How can a small protein grip a surface that mixes oily side chains with closely spaced charges? That is the problem posed by this largely helical site on ParE, the toxin of the parDE type II toxin-antitoxin system from Bacillota. Burying nonpolar groups is generally favorable, but taking water away from a charge is costly unless a polar partner replaces it.

The target sequence: MRIEISRQAEKDLAKIEMPIRKRIIKELLDLENSLAGKDIKKLKGEIDRWRLRVGDYHIIMTIDQDKVIILVLHIGHRREIYR

The starting minibinder, 73 residues long: GKIRTKWFPSYDKDKDTITILKIIEDSESGKVYVQYFEGRRRKGTDEFDWKPDNPKEVNPELVKRLEPLLFKQ

The two are predicted to dock like this:
């Protein structure tokens, strides 16, 4: 499994405080090894949208099963998703 | 072969913890590993209780992409 990080997701990460940013980066690096044990859910109502949860943050991504690629689209605080 | 080690510490004031992301690069094998450390201050001391993870091999290209974010505010 290969991870690609979008430009928007990079900008999102840069706004997150360093202790949490570091946890998210560590989880993203580990995600290429395995999806097992990760808090991942498929989002209803959207084509090929998945959410990985790390603490109070959600990582929104797509998964291309044919190419075994995960594209991280954006990252935000879980409460901001309801906006 | 040469082993290069980079340490990215930060302090979380709310939890009174130190977190460290350690990146270990082995130039001979081309392999890169990351190790995550979390240290919680022992009450009333300058000593910390550490919970290190085992080092995990990671994709070097993804590390190059994400590592600059470990230096910035």
């Amino acid at each position: 499994m290969r991870i690609e990080i979008s430009r928007q997701a990079e900008k999102d990460l840069a706004k997150i405080e360093m202790p949490i940013r570091k946890r998210i980066i560590k989880e993203l690096l580990d995600l290429e090894n395995s999806l097992a044990g990760k808090d991942i859910k498929k989002l209803k109502g959207e084509i090929d949208r998945w959410r990985l949860r790390v603490g109070d943050y959600h990582i929104i991504m797509t998964i291309d099963q044919d190419k075994v690629i995960i594209l991280v689209l954006h990252i935000g605080h879980r409460r901001e998703i309801y906006r | 072969g040469k082993i290069r080690t980079k340490w990215f510490p930060s302090y979380d004031k709310d939890k009174d913890t130190i977190t460290i992301l350690k990146i270990i690069e082995d130039s001979e094998s081309g392999k890169v590993y990351v190790q995550y450390f979390e240290g919680r201050r022992r009450k009333g001391t300058d000593e910390f209780d550490w919970k290190p993870d085992n080092p995990k091999e990671v994709n070097p290209e993804l590390v190059k992409r994400l590592e600059p974010l470990l230096f910035k505010q």

All the structures and binding effects here come from computation rather than experiment. Each variant is made from, and compared with, the best design so far, called the reference. Its changes carry forward only if it becomes the new reference.

## Variant 1

What does L70F do in the binder's helix? The variant ranks worse. L70 rests against target K22 and I25, whereas the phenylalanine version cannot be placed reliably on the target. A rigid ring may fit this spot less well than a smaller, branched side chain.

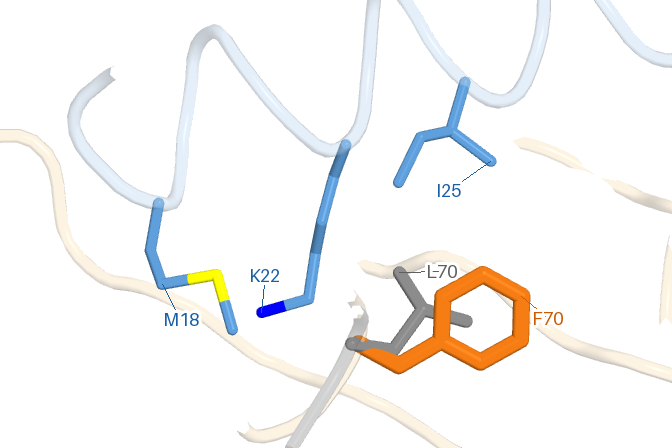
L70F beside target M18, K22 and I25, with the old side chain gray, the new one orange and target residues blue. Each close-up shows one of several predicted models, with close polar atoms joined by dashes; a bond that most other predictions lack is treated as absent in the text.

## Variant 2

How does L21K/V63I/L66F fare? Predicted affinity is lower. In the reference, L21 on the second strand lies against target K22 and K26. From the helix, V63 meets target L29, and L66 meets target I5, I25 and L29. Added charge or bulk could disturb this packing, but the variant's binding geometry is uncertain and no change is isolated.

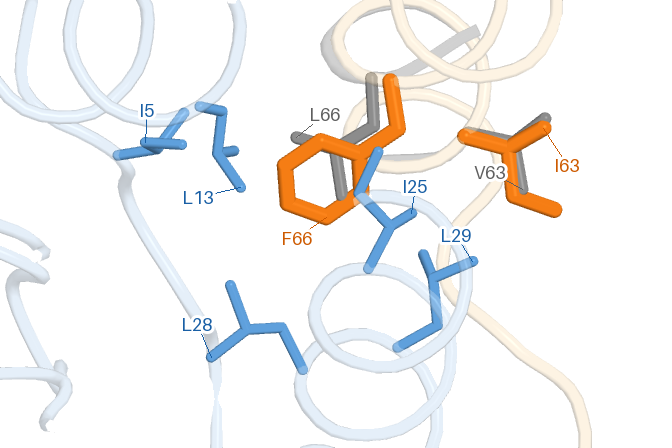
L66F and V63I with target I5, L13, I25, L28 and L29.

## Variant 3

What follows from D53E/P55I in the fourth strand? The pair is predicted to be advantageous and gives a new reference. E53 keeps the aspartate's salt bridge to target K26, and position 55 has no lasting target contact before or after. Binder Y36 gains packing against target K22. Glutamate's longer reach may help, as may removing proline from a strand.

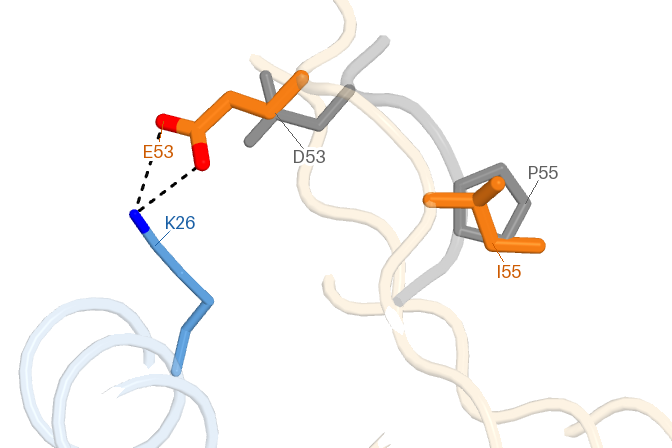
D53E and P55I with target K26.

## Variant 4

How does the design respond to L21F/L66R? It ranks far worse. The original leucines cover target K22 and K26 from the sheet and target I25 and L29 from the helix, while the variant has no dependable bound arrangement. Arginine's charge plausibly suits that nonpolar patch poorly, though the new ring may contribute.

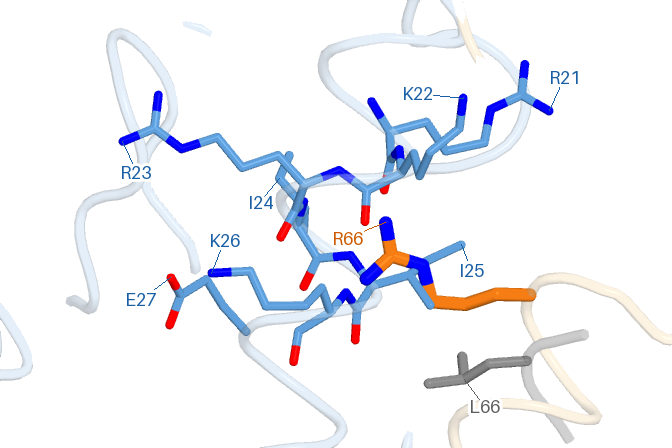
L66R, overlaid on the earlier design's pose, with target R21 through E27.

## Variant 5

What comes of the loop changes K56S/E57G? Predicted affinity is higher, so this becomes the reference. K56 gives up packing and a salt bridge with target D30, and S56 only grazes target N33. G57 retains the backbone hydrogen bond to N33. Binder I55 now settles against target K26 and D30, while binder V63 loses its packing with target L29. Perhaps a more flexible loop lets the adjoining strand sit closer, outweighing the lost bridge.

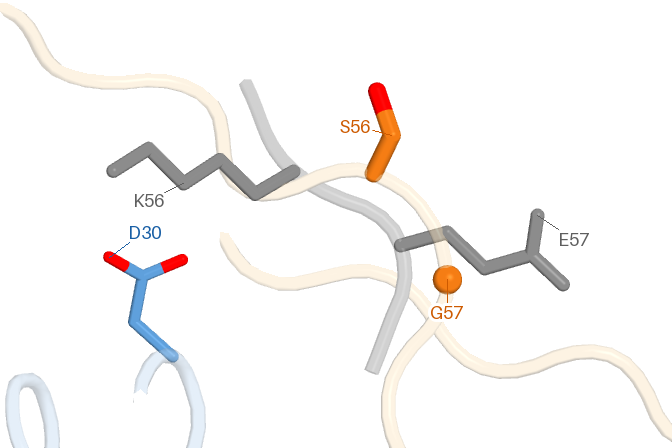
K56S and E57G with target D30.

## Variant 6

Where does W7F/S10T/P52V leave the design? It ranks better, and all three changes carry forward. On the first strand, T10 preserves serine's hydrogen bond to target K22 and adds packing against target M18 and P19. Its extra methyl group is a plausible reason. Strand positions 7 and 52 make no persistent target contact in either form, but could act through the fold.

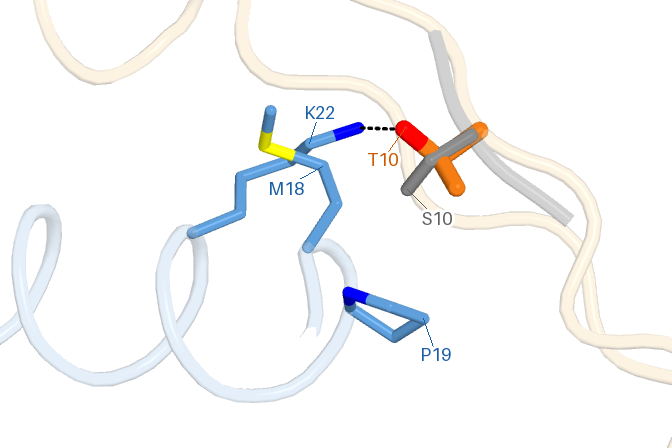
S10T with target M18, P19 and K22.

## Variant 7

What is the effect of F8V/G57A/L66K? It is predicted to be severely damaging. In the reference, F8 on the first strand hydrogen-bonds through its backbone to target K22, loop residue G57 brushes target N33, and L66 covers target I25 and L29. The variant's placement is unresolved. A charge at binder position 66 is again suspect, but again comes with other changes.

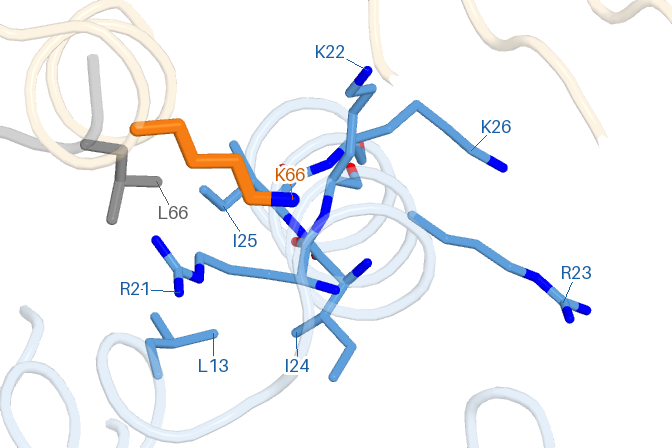
L66K, overlaid on the earlier design's pose, with target L13 and R21 through K26.

## Variant 8

How does R4K, on the first strand, compare? Predicted affinity is essentially unchanged, and the reference stays. Both side chains are positive and neither steadily engages the target, so the interface has little to respond to.

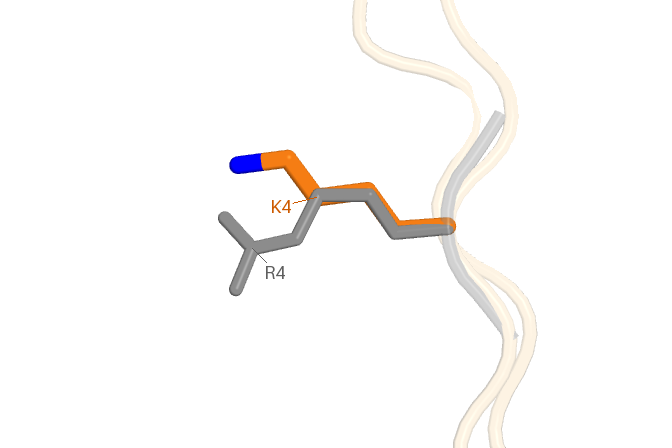
R4K, with no target residue near enough to draw.

## Variant 9

What does I20A do in the second strand? It ranks better and becomes the reference. Isoleucine and alanine alike only skim target K22, but their neighbors' contacts shift. Binder P9 gains a backbone hydrogen bond to K22, and binder L21 reaches target I25. Binder T19 trades a hydrogen bond for packing against K22, though its backbone bonds to that lysine in the resulting design. Trimming the side chain may let the sheet seat itself more closely.

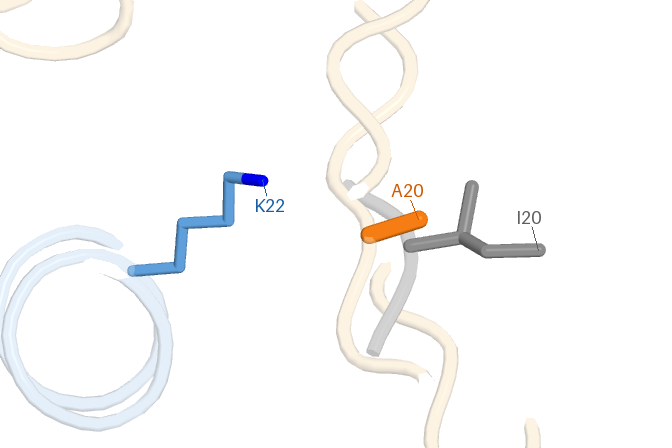
I20A with target K22.

## Variant 10

What happens with P9E/T10Y in the first strand? Predicted affinity is much lower. Y10 still lies against target M18 and P19, but lacks threonine's hydrogen bond to target K22. Backbone bonds to K22 from binder positions 8, 9 and 19 also vanish, leaving E9 only a glancing contact. The bulky ring or the loss of proline may reshape the strand.

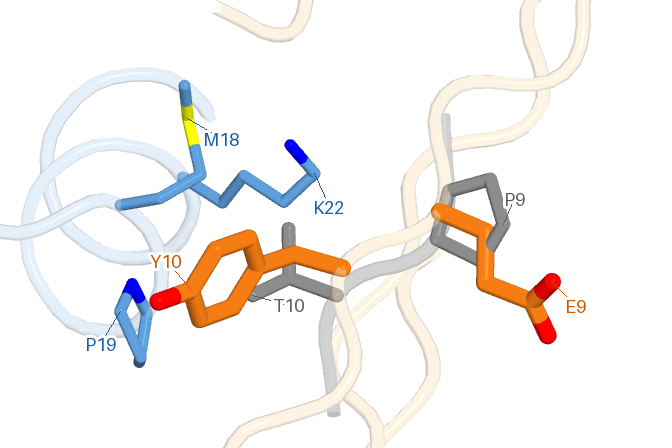
T10Y and P9E with target M18, P19 and K22.

## Variant 11

Where does Y36K/L66Y rank? Far worse than the reference. Y36 on the third strand normally lies along target R23 and K26, and L66 against target I25 and L29. No trustworthy complex emerges for the variant. Lysine could be repelled by the positive residues, and tyrosine could be too large or polar for leucine's place.

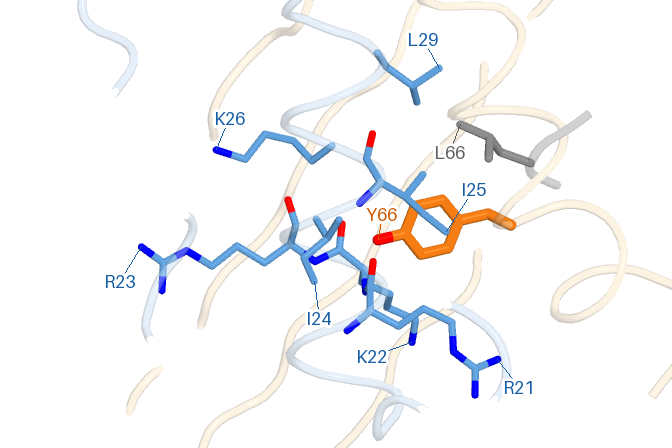
L66Y, overlaid on the earlier design's pose, with target R21 through K26 and L29.

## Variant 12

How do the strand changes T10D/I55A turn out? They are predicted to be strongly damaging. D10 forms a salt bridge with target K22 and still meets target M18, but lets go of P19. A55 keeps target D30 and loses K26. The backbone bonds from binder F8, P9 and T19 to K22 disappear too. Pairing opposite charges apparently cannot make up for the disturbed fit.

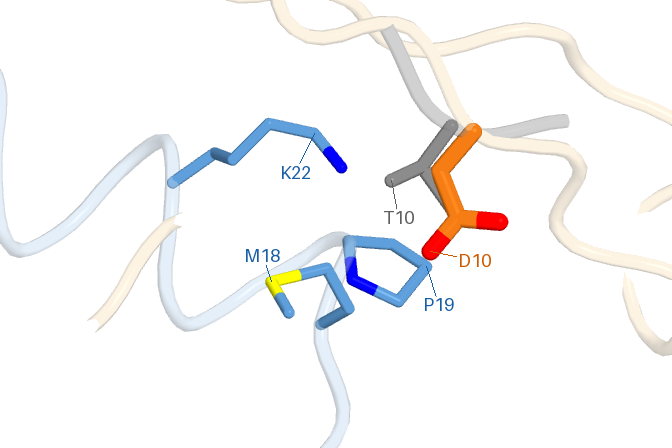
T10D with target M18, P19 and K22.

## Variant 13

What results from T10A/N59D/L66Y? The variant ranks far worse. Alanine removes the hydroxyl that T10 offers target K22. Loop residue N59, which touches and hydrogen-bonds to target E32, becomes an acid that could repel it. Tyrosine again replaces the leucine over target I25 and L29. Any of these might matter, and the modelled complex is too uncertain to tell.

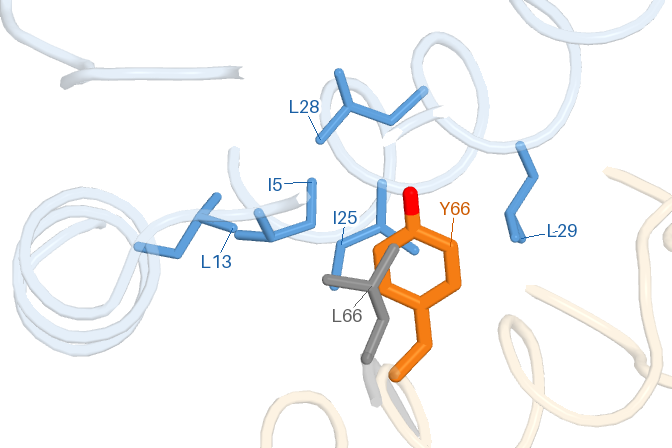
L66Y, overlaid on the earlier design's pose, with target I5, L13, I25, L28 and L29.

## Variant 14

What does F8M/V63S bring? A much lower predicted affinity. M8 keeps the strand's backbone bond to target K22, and helix position 63 has only marginal contact with target L29 either way. These direct contacts do not explain the drop. Elsewhere, binder T19 loses its backbone bond to K22 and binder L21 leaves target I25, so the replaced residues may support the binder's own shape.

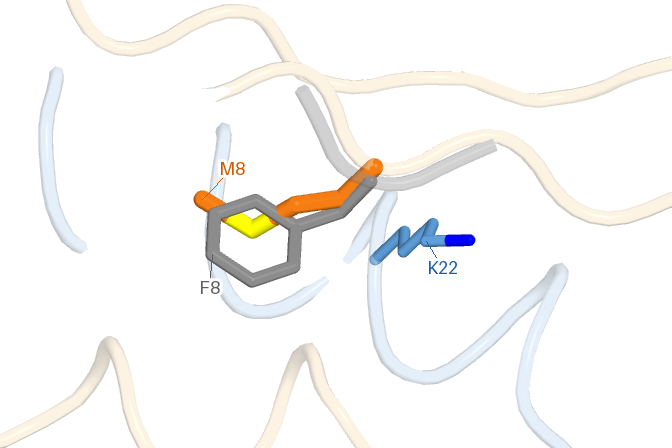
F8M with target K22.

## Variant 15

How does I55T/L69A compare with the reference? It ranks worse. T55 preserves the strand's contacts with target K26 and D30. In the helix, A69 keeps target L13 and the backbone bond to target R21, but no longer reaches A14. Backbone bonds from binder F8, P9 and T19 to target K22 are also lost. Reduced nonpolar coverage from either change could be responsible.

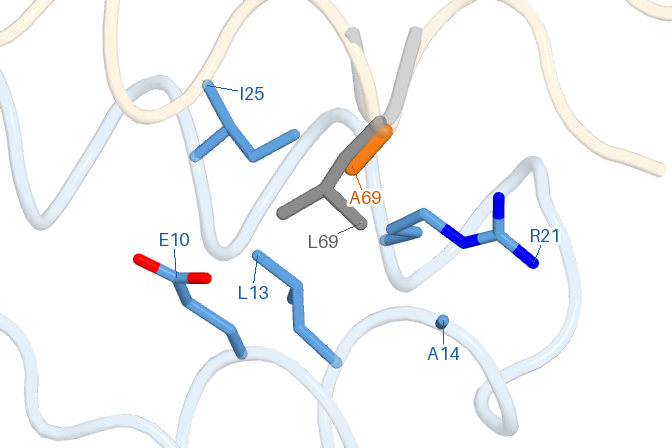
L69A with target E10, L13, A14, R21 and I25.

## Variant 16

What does Y36E do on its own? It is predicted to be highly damaging. Tyrosine lies against target R23 and K26, whereas glutamate makes a salt bridge with K26 and loses R23. Binder P9 and T19 also lose their backbone bonds to target K22. Arginine and lysine have long hydrocarbon stems, and a broad ring seems to suit them better here than an opposite charge.

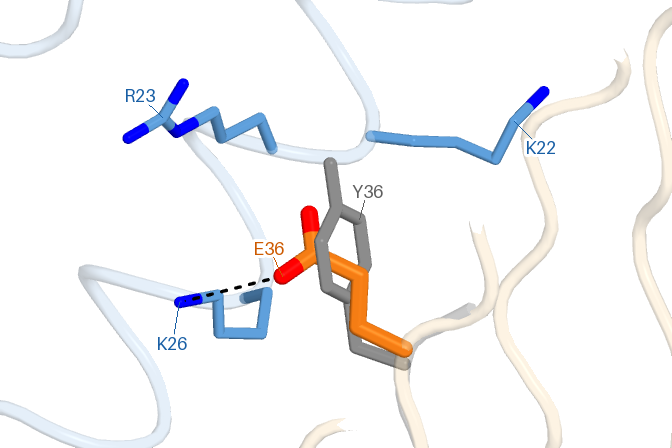
Y36E with target K22, R23 and K26.

## Variant 17

How does F71L fare in the binder's tail? It is predicted to be tolerated, ranking about level, and is not carried forward. Either side chain only brushes target M18 and R21, which suggests that the ring adds little over leucine.

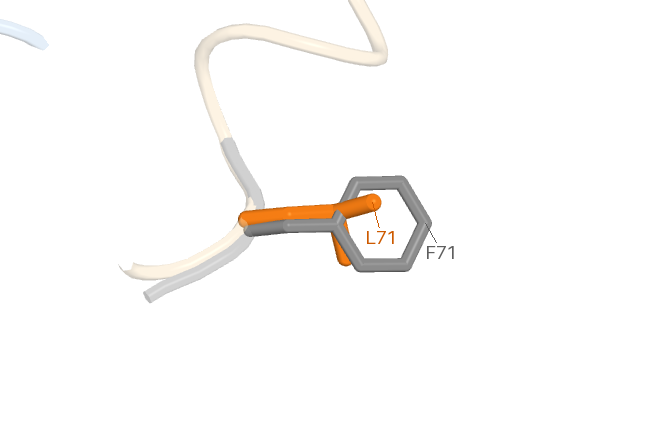
F71L, with no target residue close enough to be shown.

## Variant 18

What follows from D12K/Q73T? Predicted affinity is lower. D12 on the first strand rests against target P19, a contact that K12 fails to keep. The binder's last residue has no stable partner in either form. Position 12 is thus the likelier cause, perhaps also because lysine approaches a positive stretch of the target, but it is not tested alone.

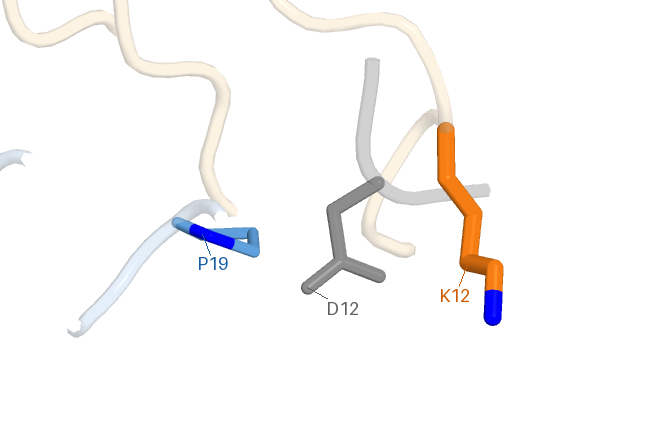
D12K with target P19.

## Variant 19

Where does T10V/R65Q rank? About the same, so the reference stands. V10 keeps target M18 and P19 and replaces the hydrogen bond to target K22 with packing. In the helix, Q65 retains arginine's packing and its bond to the backbone of target I5, while the salt bridge to target E10 becomes a hydrogen bond. Binder P9 and T19 lose their backbone bonds to K22, but binder L70 gains one and binder L66 reaches target I5, possibly compensating.

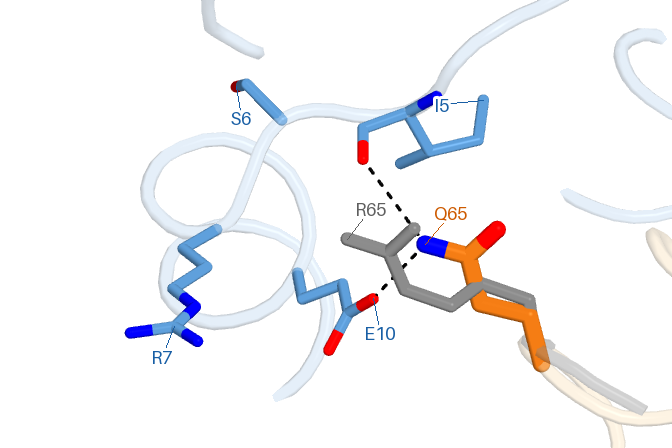
R65Q with target I5, S6, R7 and E10.

## What this target wants

The best design is variant 9, which ranks far better than the start and has a confidently predicted interface. It carries W7F/S10T/I20A/P52V/D53E/P55I/K56S/E57G.

Its sequence: GKIRTKFFPTYDKDKDTITALKIIEDSESGKVYVQYFEGRRRKGTDEFDWKVENISGVNPELVKRLEPLLFKQ

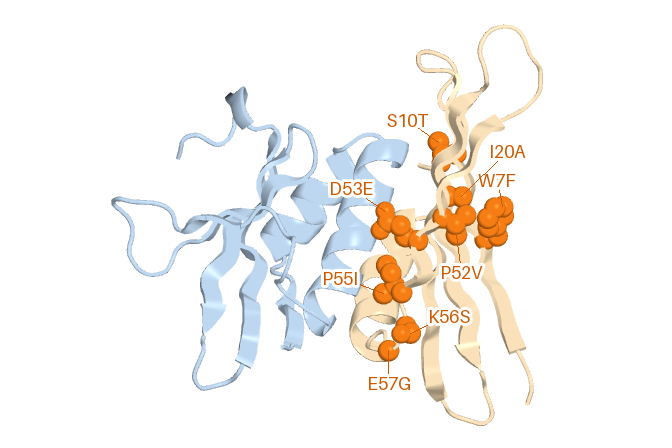
The final complex, with the target pale blue, the binder pale orange and side chains that differ from the start as orange spheres.

The predictions favor a row of leucines on the binder's helix, L62, L66, L69 and L70, covering target I3, I5, L13, A14, I25 and L29. They disfavor phenylalanine at position 70, and every variant with a ring or a charge at position 66, although those all include other changes.

On the sheet, they favor a close fit around target K22, with backbone hydrogen bonds from binder F8, P9 and T19 and a small alanine at position 20. Position 10 appears to want a compact, neutral side chain such as threonine or valine. Binder L21, Y36 and I55 supply nonpolar or aromatic surface around target K26. Polar partners complete the modelled interface: binder E53 for target K26, binder N59 for target E32, and arginine or glutamine at binder position 65 for target E10.

Above all, the predictions discourage trading packing for a salt bridge, as the variants with an acid at binder position 10 or 36 illustrate. They favor keeping the nonpolar coverage intact and refining the fit around it, even through residues that scarcely meet the target.